A single tryptophan, the only one in its chain, lies on a strand of the target, an OST-HTH/LOTUS domain protein from Actinomycetes. Helices and loops make up the rest of the surrounding site. The binder is a nanobody, numbered sequentially rather than by an antibody scheme.

The target sequence is: MTASVLKRTLLRKDPTFSESDHGYRTFGEVLRNLAERGIVELGTGPAAGDPEVSLPERDEAGDAFALVAAVVSESDGPSALSGLKNHLRKRRPDFSEKALGYRNFLQFCRAAAEAGAVTLRWDDDAEDYLVTT

The starting nanobody is: QVQLVESGGGLVQPGGSLRLSCAASGSIFRINNMGWYRQAPGEQRESVASMDRNGNADYADSVKGRFTISRDNAKNTVALQMNSLKPEDTAVYYCHADGYRGPEEFEYWGQGTQVTVSS

Modelled complex:
């Protein structure tokens, strides 16, 4: 729902609601504070200044890291980083590391390793990264 | 730059066979993974088969036992033997290659070749 629909719904349920009673000048400021705290997500709405408001999904990056770990653990040994994205796409056809905020798949897998989901190392003989759990 | 050139598509009857080929040309360096994706009208592009440099193959469940991927590392070519073709195999088939050159990731796609399985 949009910010304007949400405010109208709030006022219907509580006609005495006011942003200033909570220390904010506008409803947009309230929503931005909630988004900054991770309570809601703000997206592009149908009009400027009227964003789409939704509940945050659970940790999308962490869920994706778990997916990588699961795919790697199905292998009988280390997985080559080349081709690993293809395996992820078989399970999640819409997988995109760029949608998760990473420049490329290597950066995403380095983040997964930093989070402890996998271990990543370069192998000179393969000229590739190897991924293990 | 690498260019991927597919060949071997066409029209075939159900139960028939086709062999797709793809050659990578351009820069001389190792290509870690080569394979095939396909996309039917109104569907998402899906992985069909892939093979690493060691000959380890992976297949979509829907094609296992019917399709066989092979590659020639020296020529940077990959082929897909498609047997027992079904109408649901109708799609544009794309050659795909990826790998790493140190910290540099690369991914290349072919232009696609149409495979049509129709009675």
């Amino acid at each position: 729902m949009t910010a304007s629909v949400l405010k109208r719904t709030l006022l219907r349920k509580d006609p005495t609601f006011s942003e200033s009673d909570h220390g904010y000048r506008t409803f947009g400021e309230v929503l931005r504070n909630l988004a900054e705290r991770g309570i809601v997500e703000l997206g592009t709405g149908p009009a400027a200044g009227d964003p789409e408001v939704s509940l945050p999904e659970r940790d999308e990056a962490g869920d994706a890291f778990a997916l990588v770990a699961a795919v790697v653990s199905e292998s009988d040994g280390p997985s080559a980083l080349s081709g690993l994205k293809n395996h992820l796409r078989k399970r999640r056809p819409d997988f995109s590391e760029k949608a998760l905020g990473y420049r490329n798949f290597l950066q995403f897998c380095r983040a997964a390793a930093e989070a402890g989901a996998v271990t990543l190392r370069w192998d000179d003989d393969a000229e590739d990264y190897l991924v293990t759990t | 730059q690498v260019q991927l050139v597919e060949s071997g598509g066409g029209l075939v009857q159900p139960g028939g066979s086709l062999r797709l080929s793809c050659a990578a040309s351009g820069s001389i360096f190792r290509i870690n993974n080569m394979g095939w994706y396909r996309q039917a009208p109104g569907e998402q592009r899906e992985s069909v088969a892939s093979m690493d440099r060691n000959g380890n193959a992976d297949y979509a469940d829907s094609v296992k036992g019917r399709f066989t991927i092979s590659r020639d590392n020296a020529k940077n070519t990959v082929a897909l033997q498609m047997n027992s073709l079904k109408p649901e195999d109708t799609a544009v088939y794309y050659c795909h290659a990826d790998g790493y050159r140190g910290p540099e990731e690369f991914e290349y796609w072919g232009q696609g070749t149409q495979v049509t399985v129709s009675s």

All structures here come from a model, and every effect on binding is computed from them rather than measured. Each round makes one mutation in the running best, initially the starting nanobody, which the model cannot place on the target with confidence.

What happens when Glu105 to Lys reverses a charge in the binder's CDR3? The glutamate has no known partners yet. The mutant is less likely to bind, by the model, and is dropped. Its position is also uncertain, so no contact explains the result.

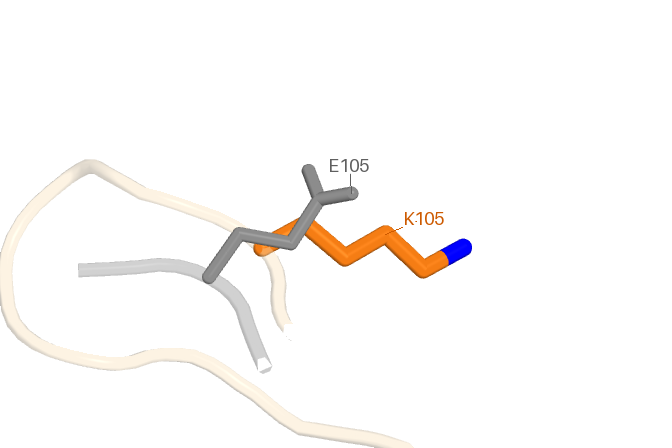
Glu105 to Lys, with the old binder laid onto the new pose and no target residue near enough to draw; close-ups show old side chains in gray, new ones in orange and target residues in blue. Throughout, dashed lines are the polar contacts of just the one model drawn; the description keeps to bonds found in a majority of the models.

How does Gly102 to Leu fare in the same loop? The glycine has no reliable contacts either. The mutation comes out behind in the prediction, again without a settled pose. Leucine may restrict a backbone that needs to bend.

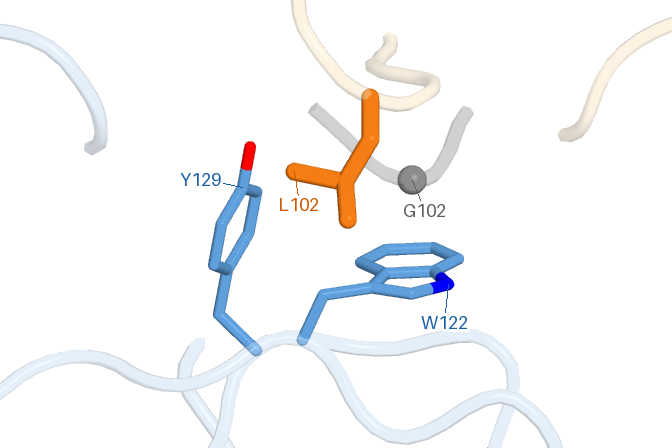
Gly102 to Leu near target Trp122 and Tyr129, with the old binder laid onto the new pose.

What about Pro103 to Tyr, next door? The proline's partners are likewise unknown. Predicted binding is about the same, so the starting design stays. The tyrosine grazes target Leu106 and Tyr129, apparently too lightly to matter.

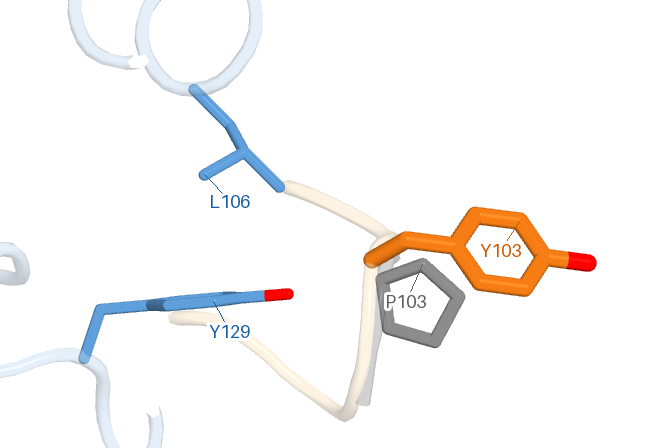
Pro103 to Tyr, with target Leu106 and Tyr129.

What does the larger ring of Pro103 to Trp do in place of that same proline? The modelled interaction gets weaker. No dependable pose emerges, and the indole may be harder to accommodate than tyrosine's ring.

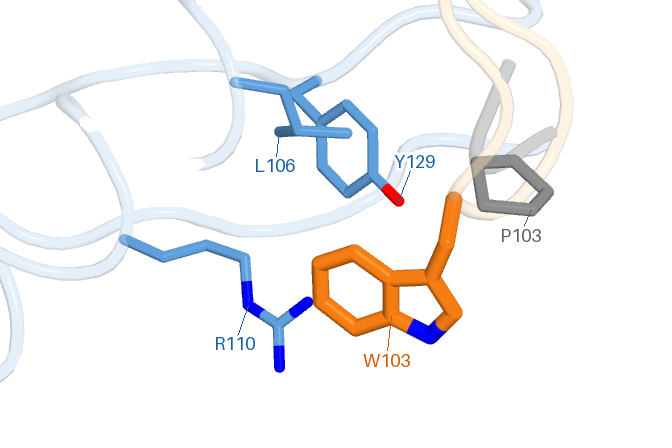
Pro103 to Trp, with target Leu106, Arg110 and Tyr129.

How does a negative charge compare there, with Pro103 to Glu? It is expected to reduce affinity relative to proline. The binder's placement stays unresolved, though a carboxylate could be a poor match for the target's nearby leucine and tyrosine.

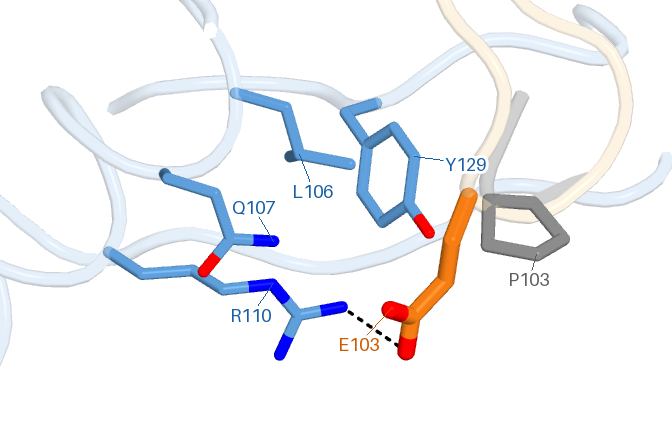
Pro103 to Glu, with target Leu106, Gln107, Arg110 and Tyr129.

And what if Pro103 to Gly removes the side chain altogether? This design is more likely to bind, by the model, and becomes the running best. The backbone at binder position 103 now hydrogen-bonds to target Tyr129. Since none of the larger replacements helps, the likely advantage is a small, flexible residue that lets the main chain approach.

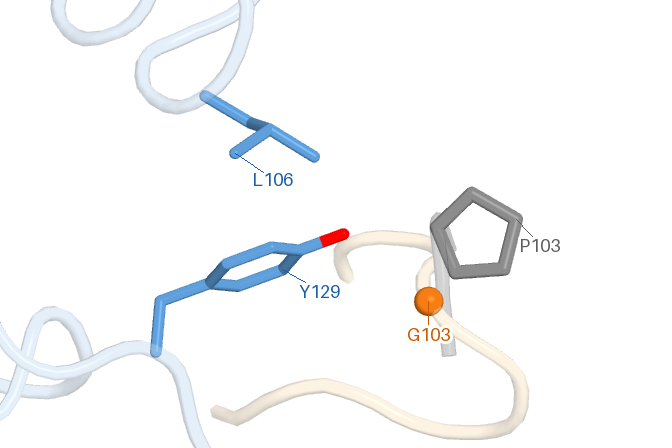
Pro103 to Gly, with target Leu106 and Tyr129.

With Gly103 in place, what does Asn32 to Gln do in CDR1? The asparagine rests against target Ser82 and hydrogen-bonds to Asp128 and the backbone of Glu127. The mutant falls far behind in the prediction, and the model can no longer place it reliably. Glutamine keeps the amide but holds it one carbon farther out, which probably spoils the hydrogen-bond geometry.

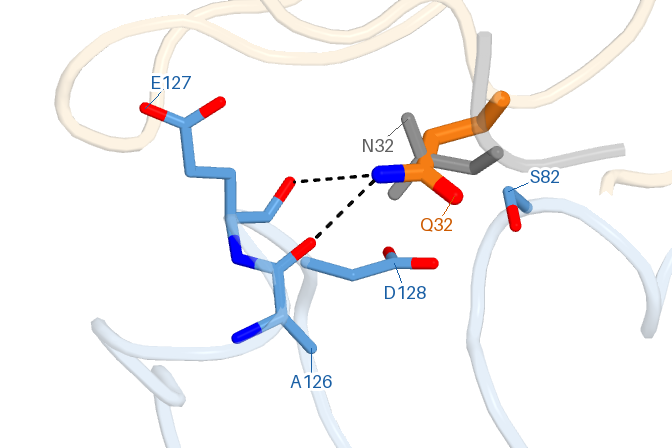
Asn32 to Gln, with target Ser82, Ala126, Glu127 and Asp128.

What follows from Arg30 to Asn, also in CDR1? The arginine only brushes target Glu127. The modelled interaction is essentially unchanged, and the running best keeps its arginine. Asn30 finds no lasting partner, while binder Ser50 gains a hydrogen bond to target Asn86. The arginine's light contact seems dispensable in this design.

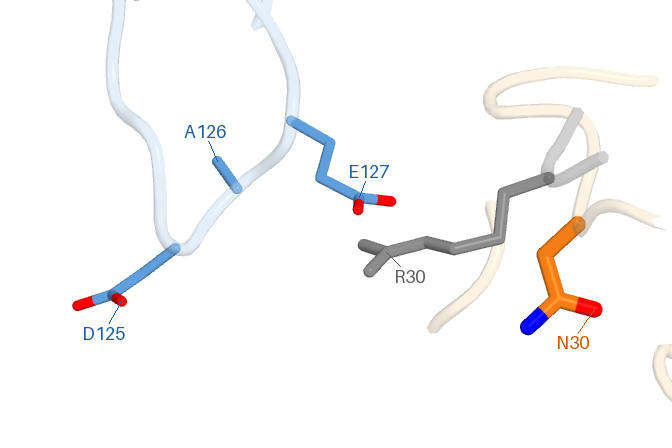
Arg30 to Asn, with target Asp125, Ala126 and Glu127.

How does CDR3 respond to Gly99 to Ser? The glycine makes glancing contact with target Ser82. The mutation is expected to reduce affinity and is set aside. The pose becomes uncertain, perhaps because even a small side chain crowds this spot or limits the loop's shape.

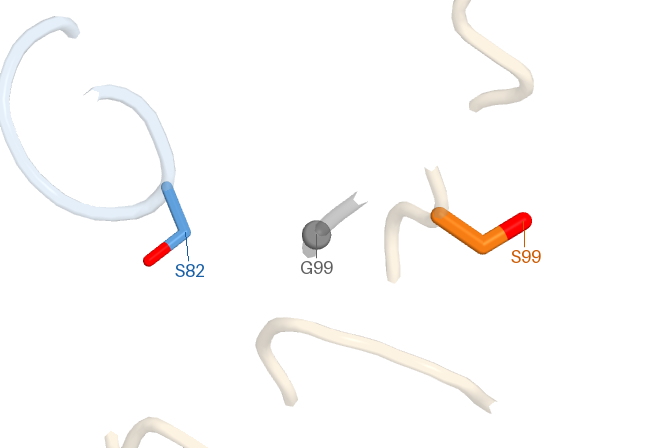
Gly99 to Ser, with target Ser82.

What is the effect of lengthening an acid in CDR2, with Asp58 to Glu? The aspartate lies against target His87 and forms a salt bridge with Lys90. The longer version comes out behind in the prediction, with no trustworthy pose. Since the charge is the same, reach probably matters here.

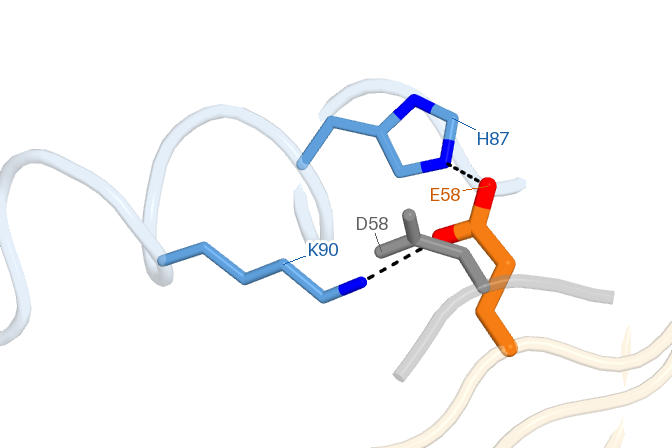
Asp58 to Glu, with target His87 and Lys90.

Back in CDR1, what does Arg30 to Tyr bring? The arginine still just skims target Glu127. By the model, the mutant is much less likely to bind, and its placement is unclear. Asparagine was tolerated, so lost charge alone is an unlikely cause; the bulky, rigid ring may sit badly beside this acidic target loop.

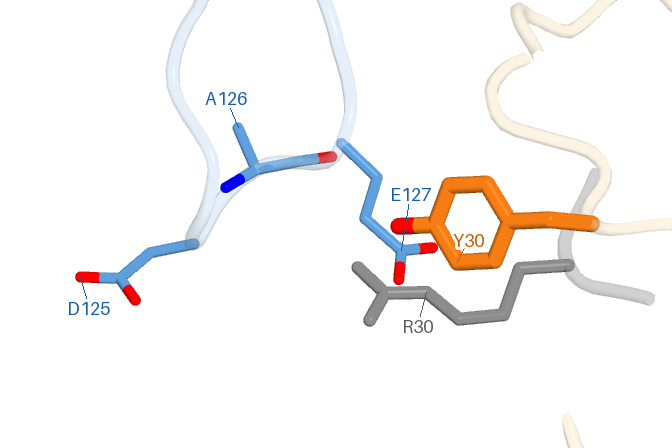
Arg30 to Tyr, with the variant laid onto the earlier design's pose beside target Asp125, Ala126 and Glu127.

How does Asn33 to His, in the same binder loop, turn out? The asparagine nestles against target Ser82 and Gly83. The modelled interaction gets much stronger, making this the running best. Histidine keeps those contacts and also reaches target Asn86, while binder Tyr37 stops leaning on that residue. The flat, polar ring plausibly covers this patch of small and polar residues more fully.

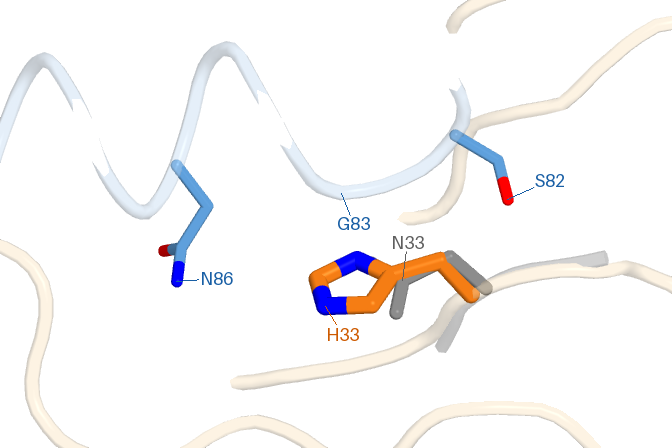
Asn33 to His, with target Ser82, Gly83 and Asn86.

With Gly103 and His33 aboard, what does removing a hydroxyl by Tyr100 to Phe do in CDR3? The tyrosine sits among target Leu81, Ser82, Leu106, Trp122 and Tyr129. The mutation is expected to enhance affinity and is carried forward. Phenylalanine keeps Leu81, Trp122 and Tyr129, leaves Ser82 and Leu106, and meets Asp128. A purely nonpolar ring may suit this largely hydrophobic patch better.

Other contacts shift too, so the gain may not be wholly local. Binder Gln44 now touches target Pro93, and Gly103 loses its hydrogen bond to target Tyr129. Binder Glu107 replaces Glu105 as the like charge near target Glu97.

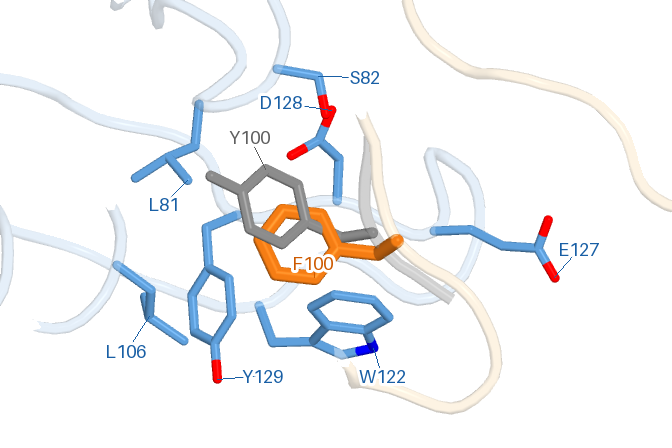
Tyr100 to Phe, with target Leu81, Ser82, Leu106, Trp122, Asp128 and Tyr129.

What does Asn32 to Leu, similar in size but nonpolar, do to this design? The asparagine still touches target Ser82 and hydrogen-bonds to Asp128 and the Glu127 backbone. The modelled interaction gets much weaker. Leucine contacts Ser82 and Asp128 but cannot make those bonds, and binder Arg53 loses its hold on target Asp125 and Ala126. Together with the glutamine result, this suggests the position needs both polarity and short reach.

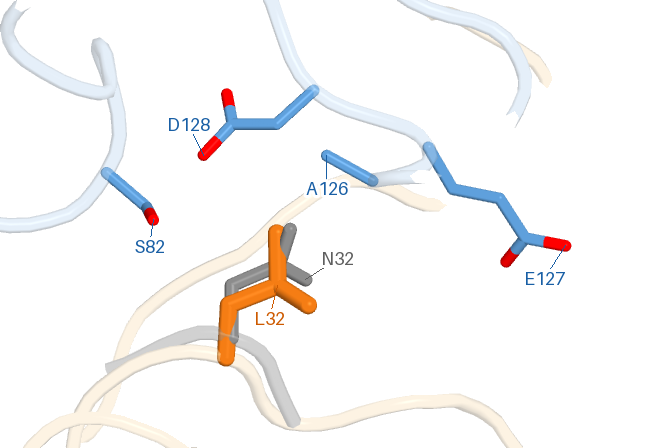
Asn32 to Leu, with target Ser82, Ala126, Glu127 and Asp128.

How does Arg30 to Tyr fare when repeated in the current design? Here the arginine forms a salt bridge with target Glu127. The mutant comes out far behind in the prediction and has no convincing pose. Losing the bridge may contribute, but tyrosine was also costly before it formed, which points again to the ring.

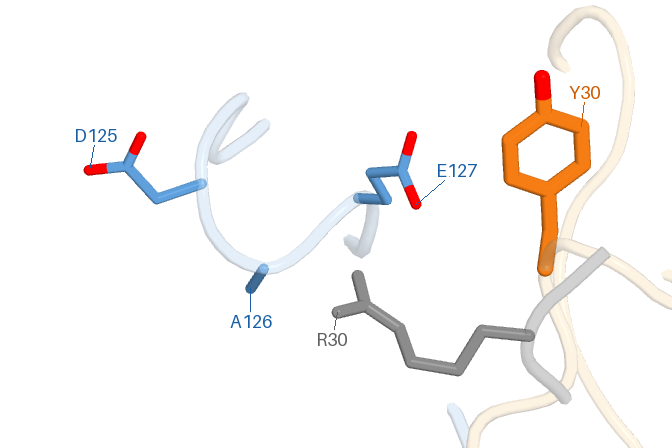
Arg30 to Tyr in the later design, with the variant laid onto its parent's pose beside target Asp125, Ala126 and Glu127.

The best design overall combines Pro103 to Gly, Asn33 to His and Tyr100 to Phe. It comes out far ahead of the start in the prediction, with a confidently modelled interface.

Its sequence is: QVQLVESGGGLVQPGGSLRLSCAASGSIFRINHMGWYRQAPGEQRESVASMDRNGNADYADSVKGRFTISRDNAKNTVALQMNSLKPEDTAVYYCHADGFRGGEEFEYWGQGTQVTVSS

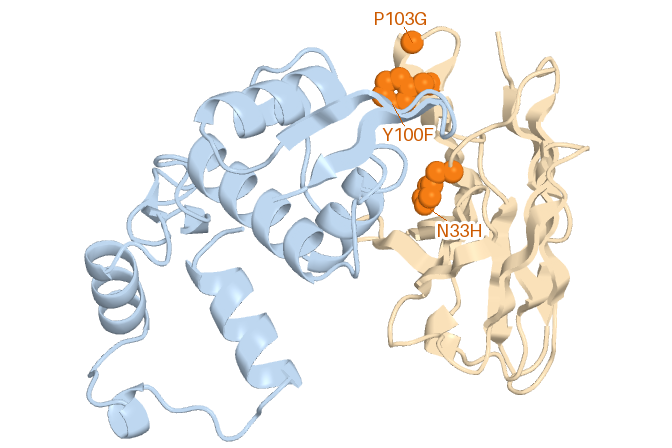
The final complex, with the target in pale blue, the binder in pale orange and side chains that differ from the start as orange spheres.

For this target, the predictions favor a nonpolar aromatic ring at binder position 100, against target Leu81, Trp122 and Tyr129, and histidine at 33, over target Ser82, Gly83 and Asn86. The target's acidic loop, Asp125 to Asp128, is met by polar partners: the short amide of binder Asn32, with Arg30 and Arg53 alongside.

The target's basic residues pair with acids, Lys90 with binder Asp58, and Lys85 and Arg89 with binder Glu107. Binder Tyr37, Ser47 and Ser50 offer hydroxyls to target Asn86, while binder Asp98 and Glu105 hydrogen-bond to target backbone. Of the residues in this group, only Asp58 and Glu105 were varied, so the others' importance is inferred from the structure.

The predictions also favor glycine at binder positions 99, 102 and 103. They argue against tyrosine at 30, a longer or nonpolar side chain at 32, a longer acid at 58, tryptophan or glutamate at 103, and lysine at 105.